Mutating a nanobody against a bacterial NrdR-like protein

The target was a bacterial transcriptional repressor NrdR-like N-terminal domain-containing protein.

Target sequence: MVCIQCGQNTQVFNSRPQKRFNKIWRRRRCTACKSVFTTVESALYDELWLIETHNKRLKPFSRDKLFLSIHSSLGHRKTATADAGALCDTIIKKLVPHVSGGKLKSSDIIKSTEVALNRFDKLASAHYRAHHS

Starting nanobody, numbered sequentially: QVQLVESGGGLVQPGGSLRLSCAASGFSIDYYAMSWVRQAPGEGFEWVSSIDLWDFTQDGDSAKGRFTTSRDDAKNTLYLQMSNLQPEDTGVYYCATSKTYGSSRDYDSWGQGTQVTVSS

Structure prediction before any mutation:
């Protein structure tokens, strides 16, 4: 990894695993300009997923679309944006076992989202079910 | 500038078919739930159908088995394929963006509508 400021060689001087999210957090220092920056190593698995929609079409998985679908059920909450972000990360993690051959059914997304919302906020779950039943 | 423009309406005989289009500009429909809503003369608005971000569709009772909602994200266009049209289907058809919660019956943006008339 080269320096993001000057393009010269860098050294990792600290690494921290974030096991909850299967990520590795690293701090790096440039040997030339002494700039310090952070990199994160993670799998790109969710960015490569294909969603089989109800109509049997294939669409790329998008975390942003999942976030929007969750956020739409949280309108009664003042913390809706932060809540949707945290729920999105949790749901993506729970979806991993449902992926087969890089594909994921939209029905599995809807079910996992409903379950996560029900554990978090039963009113949000009820709103979500009303639009996905 | 956000804009929705419906087209494809017209006069058809009972049992006929029409395909409505809703062209969107100023935003991407791929990020929103989209709905078809209609208004018969002298009546309130009636929800026809919706399509979510995952292409899951929900149809109102009047649309089940006869109407198909679809989207073409590359053309930024929503479609309503209507078949076996009856005089009761006469009205102005609108497309709208909607939040599925918080604004469940309150659509955020509307088109100007397209007239569908079913008459012998």

Every structure, gain, loss and tie below was computed rather than measured.

The first step changed D to L at position 55 in CDR2 and T to P at position 100 in CDR3. D55 had touched target T53 and formed salt bridges with R57 and K59, while T100 had hydrogen bonded to target S72 and H131. The variant ranked worse and could not be placed reliably. Losing the charge or proline's backbone restriction could each have contributed.

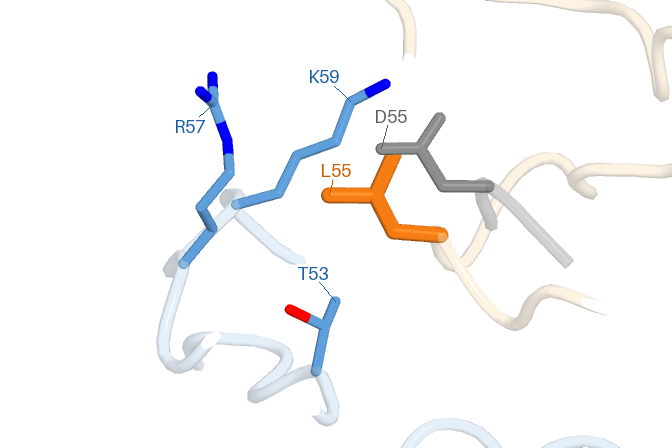
D to L at position 55, with the old side chain gray, the new one orange and target T53, R57 and K59 blue. In every panel, a dashed line is a polar contact in that particular model; the text follows the consensus of the predictions, so the two can differ.

Next came D to V at position 55 alone, replacing the same partner of target R57 and K59. This was predicted to weaken binding, so the starting design remained the baseline. No dependable pose emerged, suggesting that this basic patch needed a compensating negative charge.

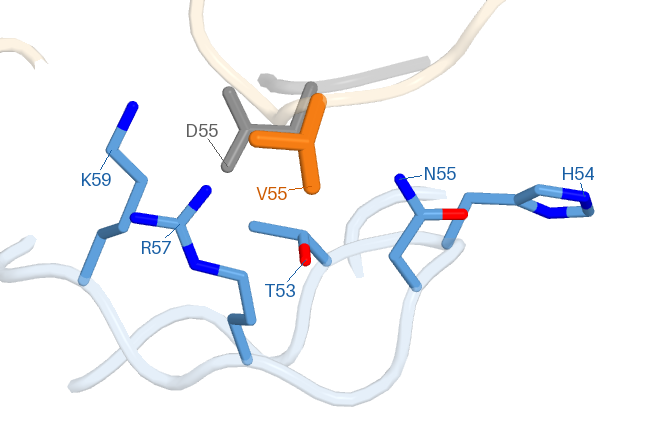
D to V at position 55, overlaid on the earlier pose beside target T53, R57 and K59.

T to I at position 100 replaced the threonine bonded to target S72 and H131. The ranking held about level, and the mutation was not kept. Isoleucine rested against H131 without either hydrogen bond, so those bonds probably added little.

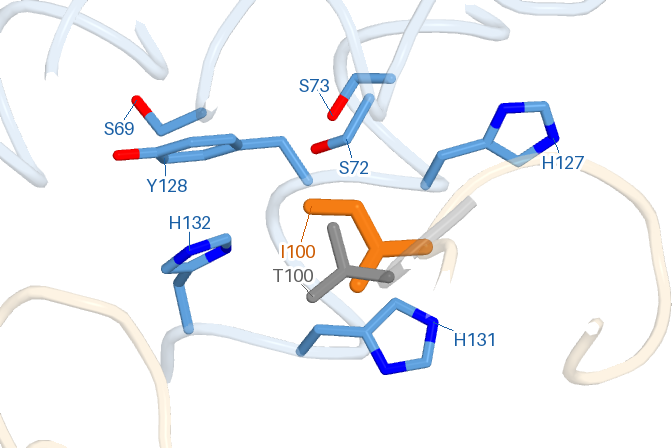
T to I at position 100, near target S72 and H131.

In CDR1, D to Y at position 30 removed an acid that paired with target K59 and K65. The modelled interface deteriorated. With no trustworthy pose, the likeliest explanation was that a bulky, neutral ring suited those lysines poorly.

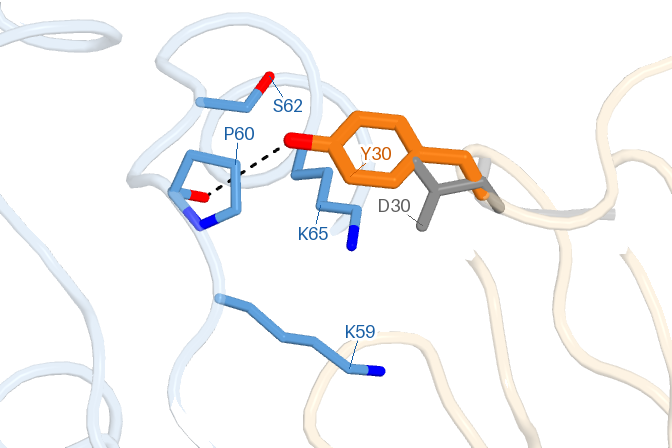
D to Y at position 30, near target K59 and K65.

W to F at position 54 shrank a CDR2 ring that lay against target I51, L66, S106 and I109. This ranked better and became the baseline. Phenylalanine kept the I51, L66 and I109 contacts and traded S106 for F61 and K65, apparently fitting this largely hydrophobic pocket more comfortably.

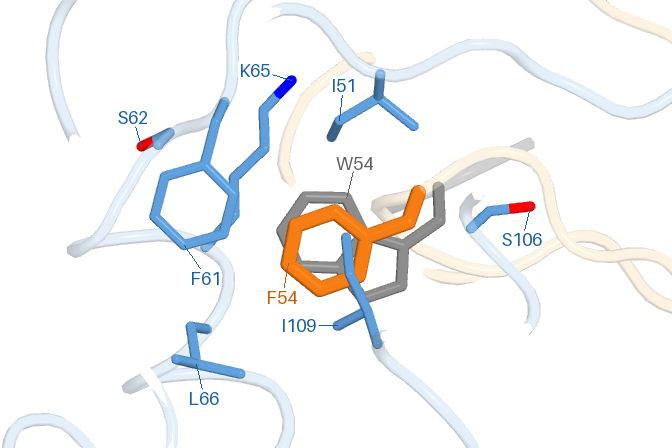
W to F at position 54, among target I51, F61, K65, L66 and I109.

The following step combined A to E at position 33 in CDR1 with L to Q at position 53 in CDR2. A33 had lacked a consistent partner, and L53 had touched target K65 and L68. The modelled interface improved, and both mutations were carried forward. E33 hydrogen bonded to target H131, while Q53 lay against target K65 and S69. Nanobody K99 and Y101 picked up backbone hydrogen bonds to target S72, although D30 lost its salt bridge to target K59. The added polar contacts plausibly helped, but neither mutation was tested alone.

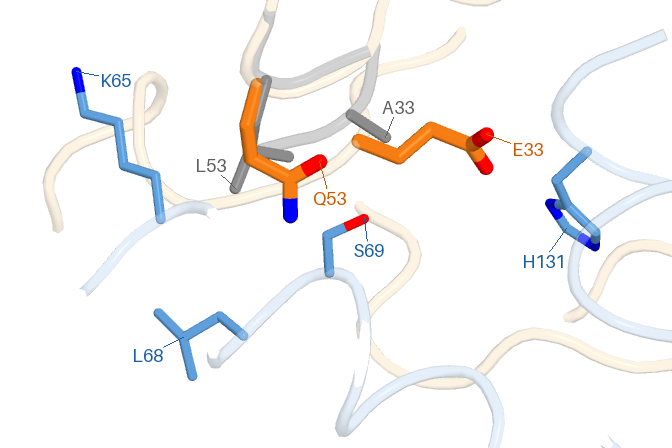
L to Q at position 53 and A to E at position 33, with target K65, L68, S69 and H131.

E to Y at position 33 then accompanied D to E at position 55. E33 had bonded to target H131, and D55 had touched target T53 and paired with K59. The pair ranked worse. Y33 bonded to the H131 backbone and E55 added a salt bridge to target R57, but nanobody G102 and R105 lost contacts with H131. Disturbance around that histidine may have outweighed the extra charge pair.

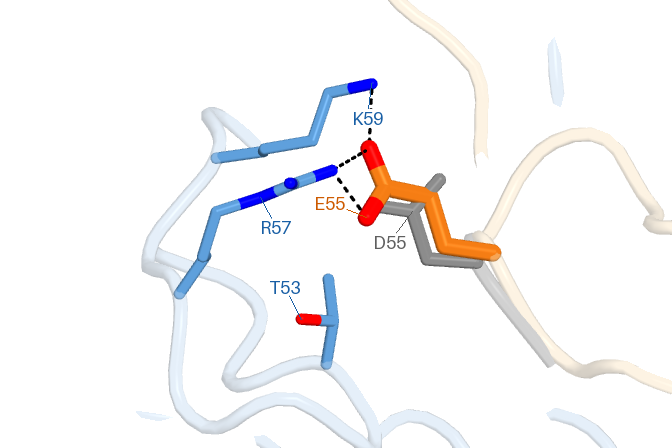
D to E at position 55, beside target T53, R57 and K59.

In CDR3, S to V at position 104 came with R to H at position 105. S104 had only grazed target H131, whereas R105 had pressed against it and formed a hydrogen bond. Binding was predicted to weaken sharply, and no convincing pose was found. Losing arginine's reach was a plausible cause, though the valine could not be excluded.

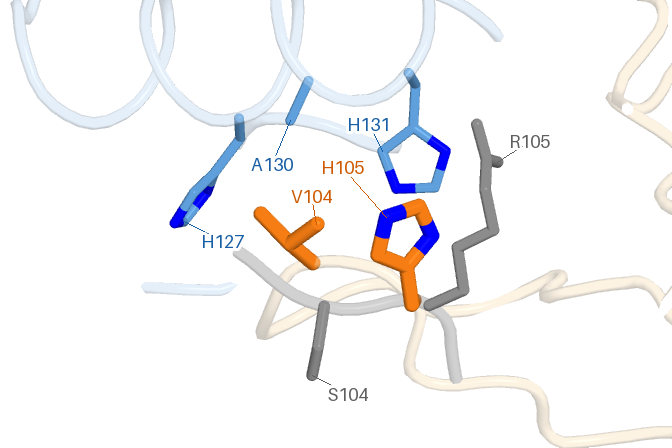
R to H at position 105 and S to V at position 104, near target H127, A130 and H131.

F to L at position 54 replaced the ring seated among target I51, K65, L66 and I109. The design ranked far worse, with its placement uncertain. Hydrophobicity alone seemed insufficient, and the pocket apparently favored a flat aromatic group, phenylalanine more than tryptophan.

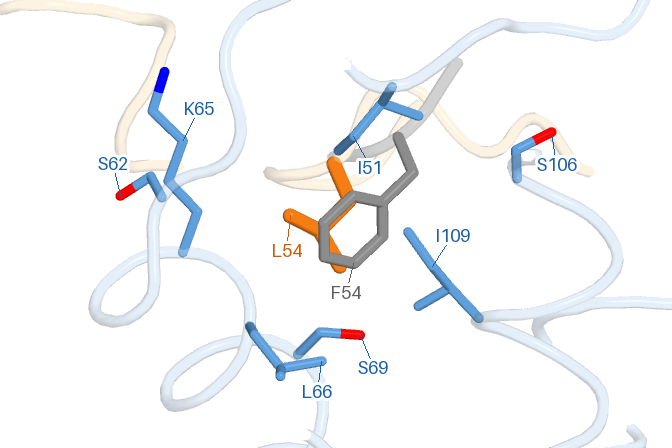
F to L at position 54, among target I51, K65, L66 and I109.

Q to T at position 58 shortened a CDR2 residue that had touched target H131 and bonded to the A130 backbone. This was predicted to strengthen binding and joined the baseline. T58 bonded to the H131 backbone and touched target S133, while nanobody R105 moved its hydrogen bond to the H131 backbone too. The shorter side chain may have fitted the target's C-terminal end better.

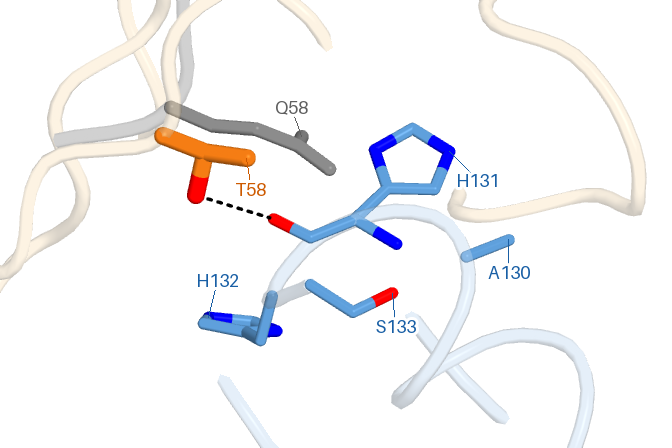
Q to T at position 58, beside target A130, H131, H132 and S133.

T to Y at position 100 enlarged a residue that by now only brushed target S72, G75 and H131. The result was essentially a tie, so threonine stayed. Tyrosine lay against target H71, S72 and G75, but nanobody G102 lost its backbone bond to H131, perhaps cancelling any benefit.

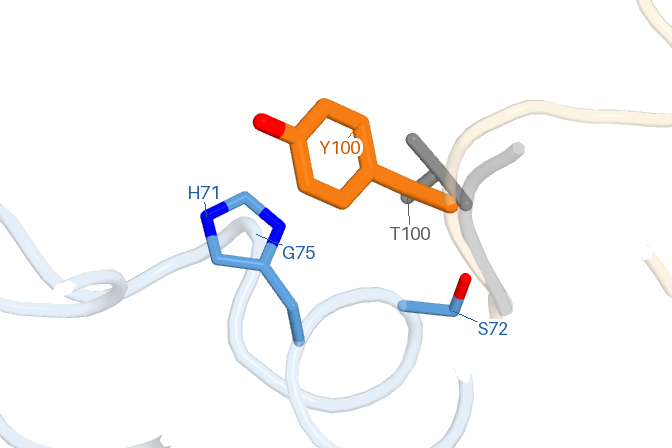
T to Y at position 100, near target H71, S72 and G75.

Another step paired Q to S at position 53 with F to S at position 54. Q53 had touched target K65 and S69, and F54 had filled the hydrophobic pocket. The modelled interface deteriorated severely, leaving no reliable pose. Given the leucine result, losing the ring was the likelier cause, although position 53 may have contributed.

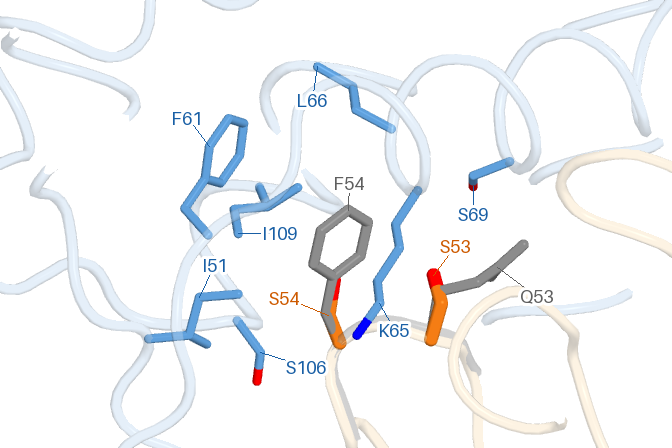
F to S at position 54 and Q to S at position 53, overlaid on the earlier pose near target I51, F61, K65, L66 and S69.

G to R at position 102 added a long side chain where the CDR3 backbone had bonded to target H131. Predicted binding hardly changed, and glycine was retained. Arginine merely skimmed target H127, A130 and H131, suggesting that the backbone bond was dispensable.

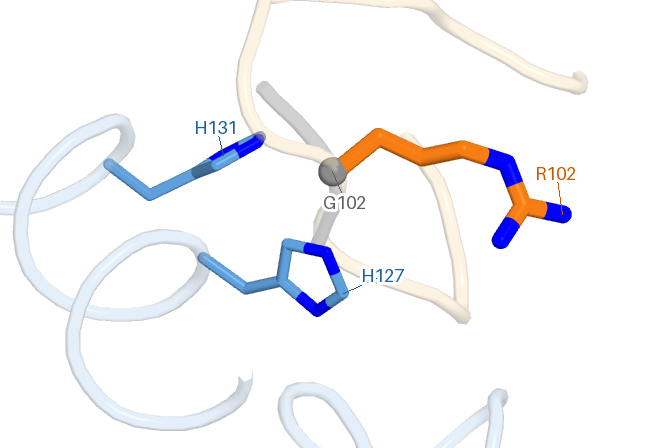
G to R at position 102, near target H127 and H131.

Y to F at position 101 was tried with S to R at position 104. Y101 had made backbone hydrogen bonds with target S72 and H127 and also touched S73, Y128, H131 and H132, while S104 had scarcely reached H131. This variant ranked worse. F101 rested only on target G75, and R104 stayed peripheral. Nanobody K99 lost its bond to target S72, T100 settled against S72, and G102 switched its bond from target H131 to H127. The tyrosine hydroxyl may have helped seat the loop, but its effect was not isolated.

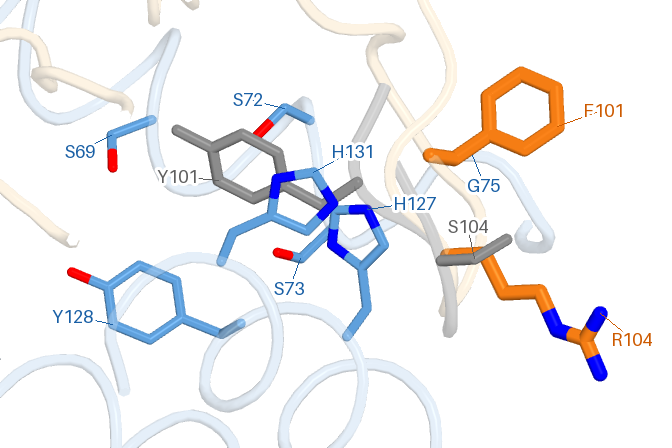
Y to F at position 101 and S to R at position 104, with target S72, G75, H127 and H131.

Then came D to E at position 30, T to V at position 57 in CDR2, and G to T at position 102. D30 had paired with target K65, T57 had no regular partner, and G102 had bonded to target H131. The trio ranked better and was kept. E30 preserved the salt bridge, V57 made no lasting contact, and T102 lightly brushed target H127, A130 and H131. Nanobody S104 gained a backbone bond to H131, while Y101 lost contact with target S73. These small shifts did not clearly explain the gain.

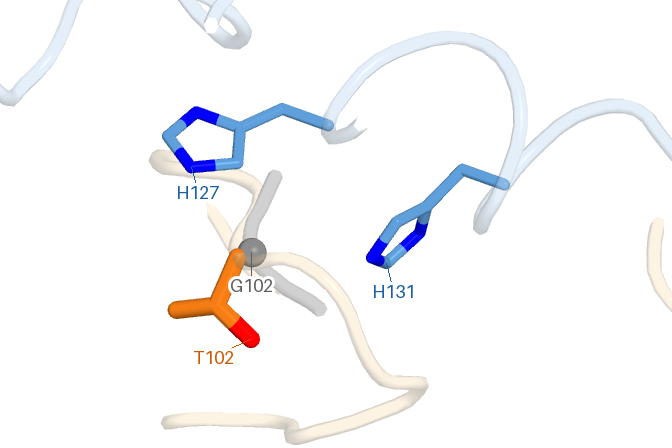
G to T at position 102, near target H127 and H131.

That design was the best overall, ranking far better than the start, with a confidently predicted interface.

Its sequence: QVQLVESGGGLVQPGGSLRLSCAASGFSIEYYEMSWVRQAPGEGFEWVSSIDQFDFVTDGDSAKGRFTTSRDDAKNTLYLQMSNLQPEDTGVYYCATSKTYTSSRDYDSWGQGTQVTVSS

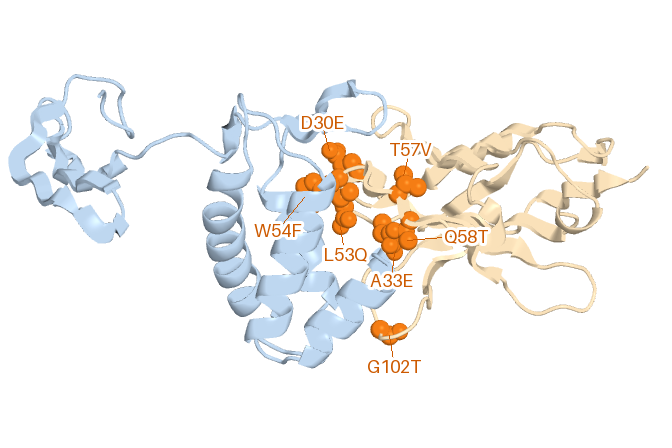
The whole complex, with the target pale blue, the nanobody pale orange and its mutated side chains as orange spheres.

Taken together, the predictions favored a binder with phenylalanine at position 54, in the target pocket formed by I51, F61, K65, L66 and I109. They also favored acids facing the target's lysines, with nanobody E30 meeting K65, and D55 and framework D73 meeting K59. The target's C-terminal end, A130 to S133, suited hydrogen-bonding partners, supplied by nanobody E33, D52, R105 and the S104 backbone, with a compact T58 alongside. Nanobody Y101 spanned target S72 and the histidines H127, H131 and H132.

Positions 100 and 102 tolerated several side chains, though extra bulk alone gained nothing. The predictions argued against a nonaromatic residue at 54 and against swapping the acids at 30 or 55 for hydrophobic or aromatic residues. Less certainly, because the mutations came in pairs, they also argued against replacing E33, Y101 or R105.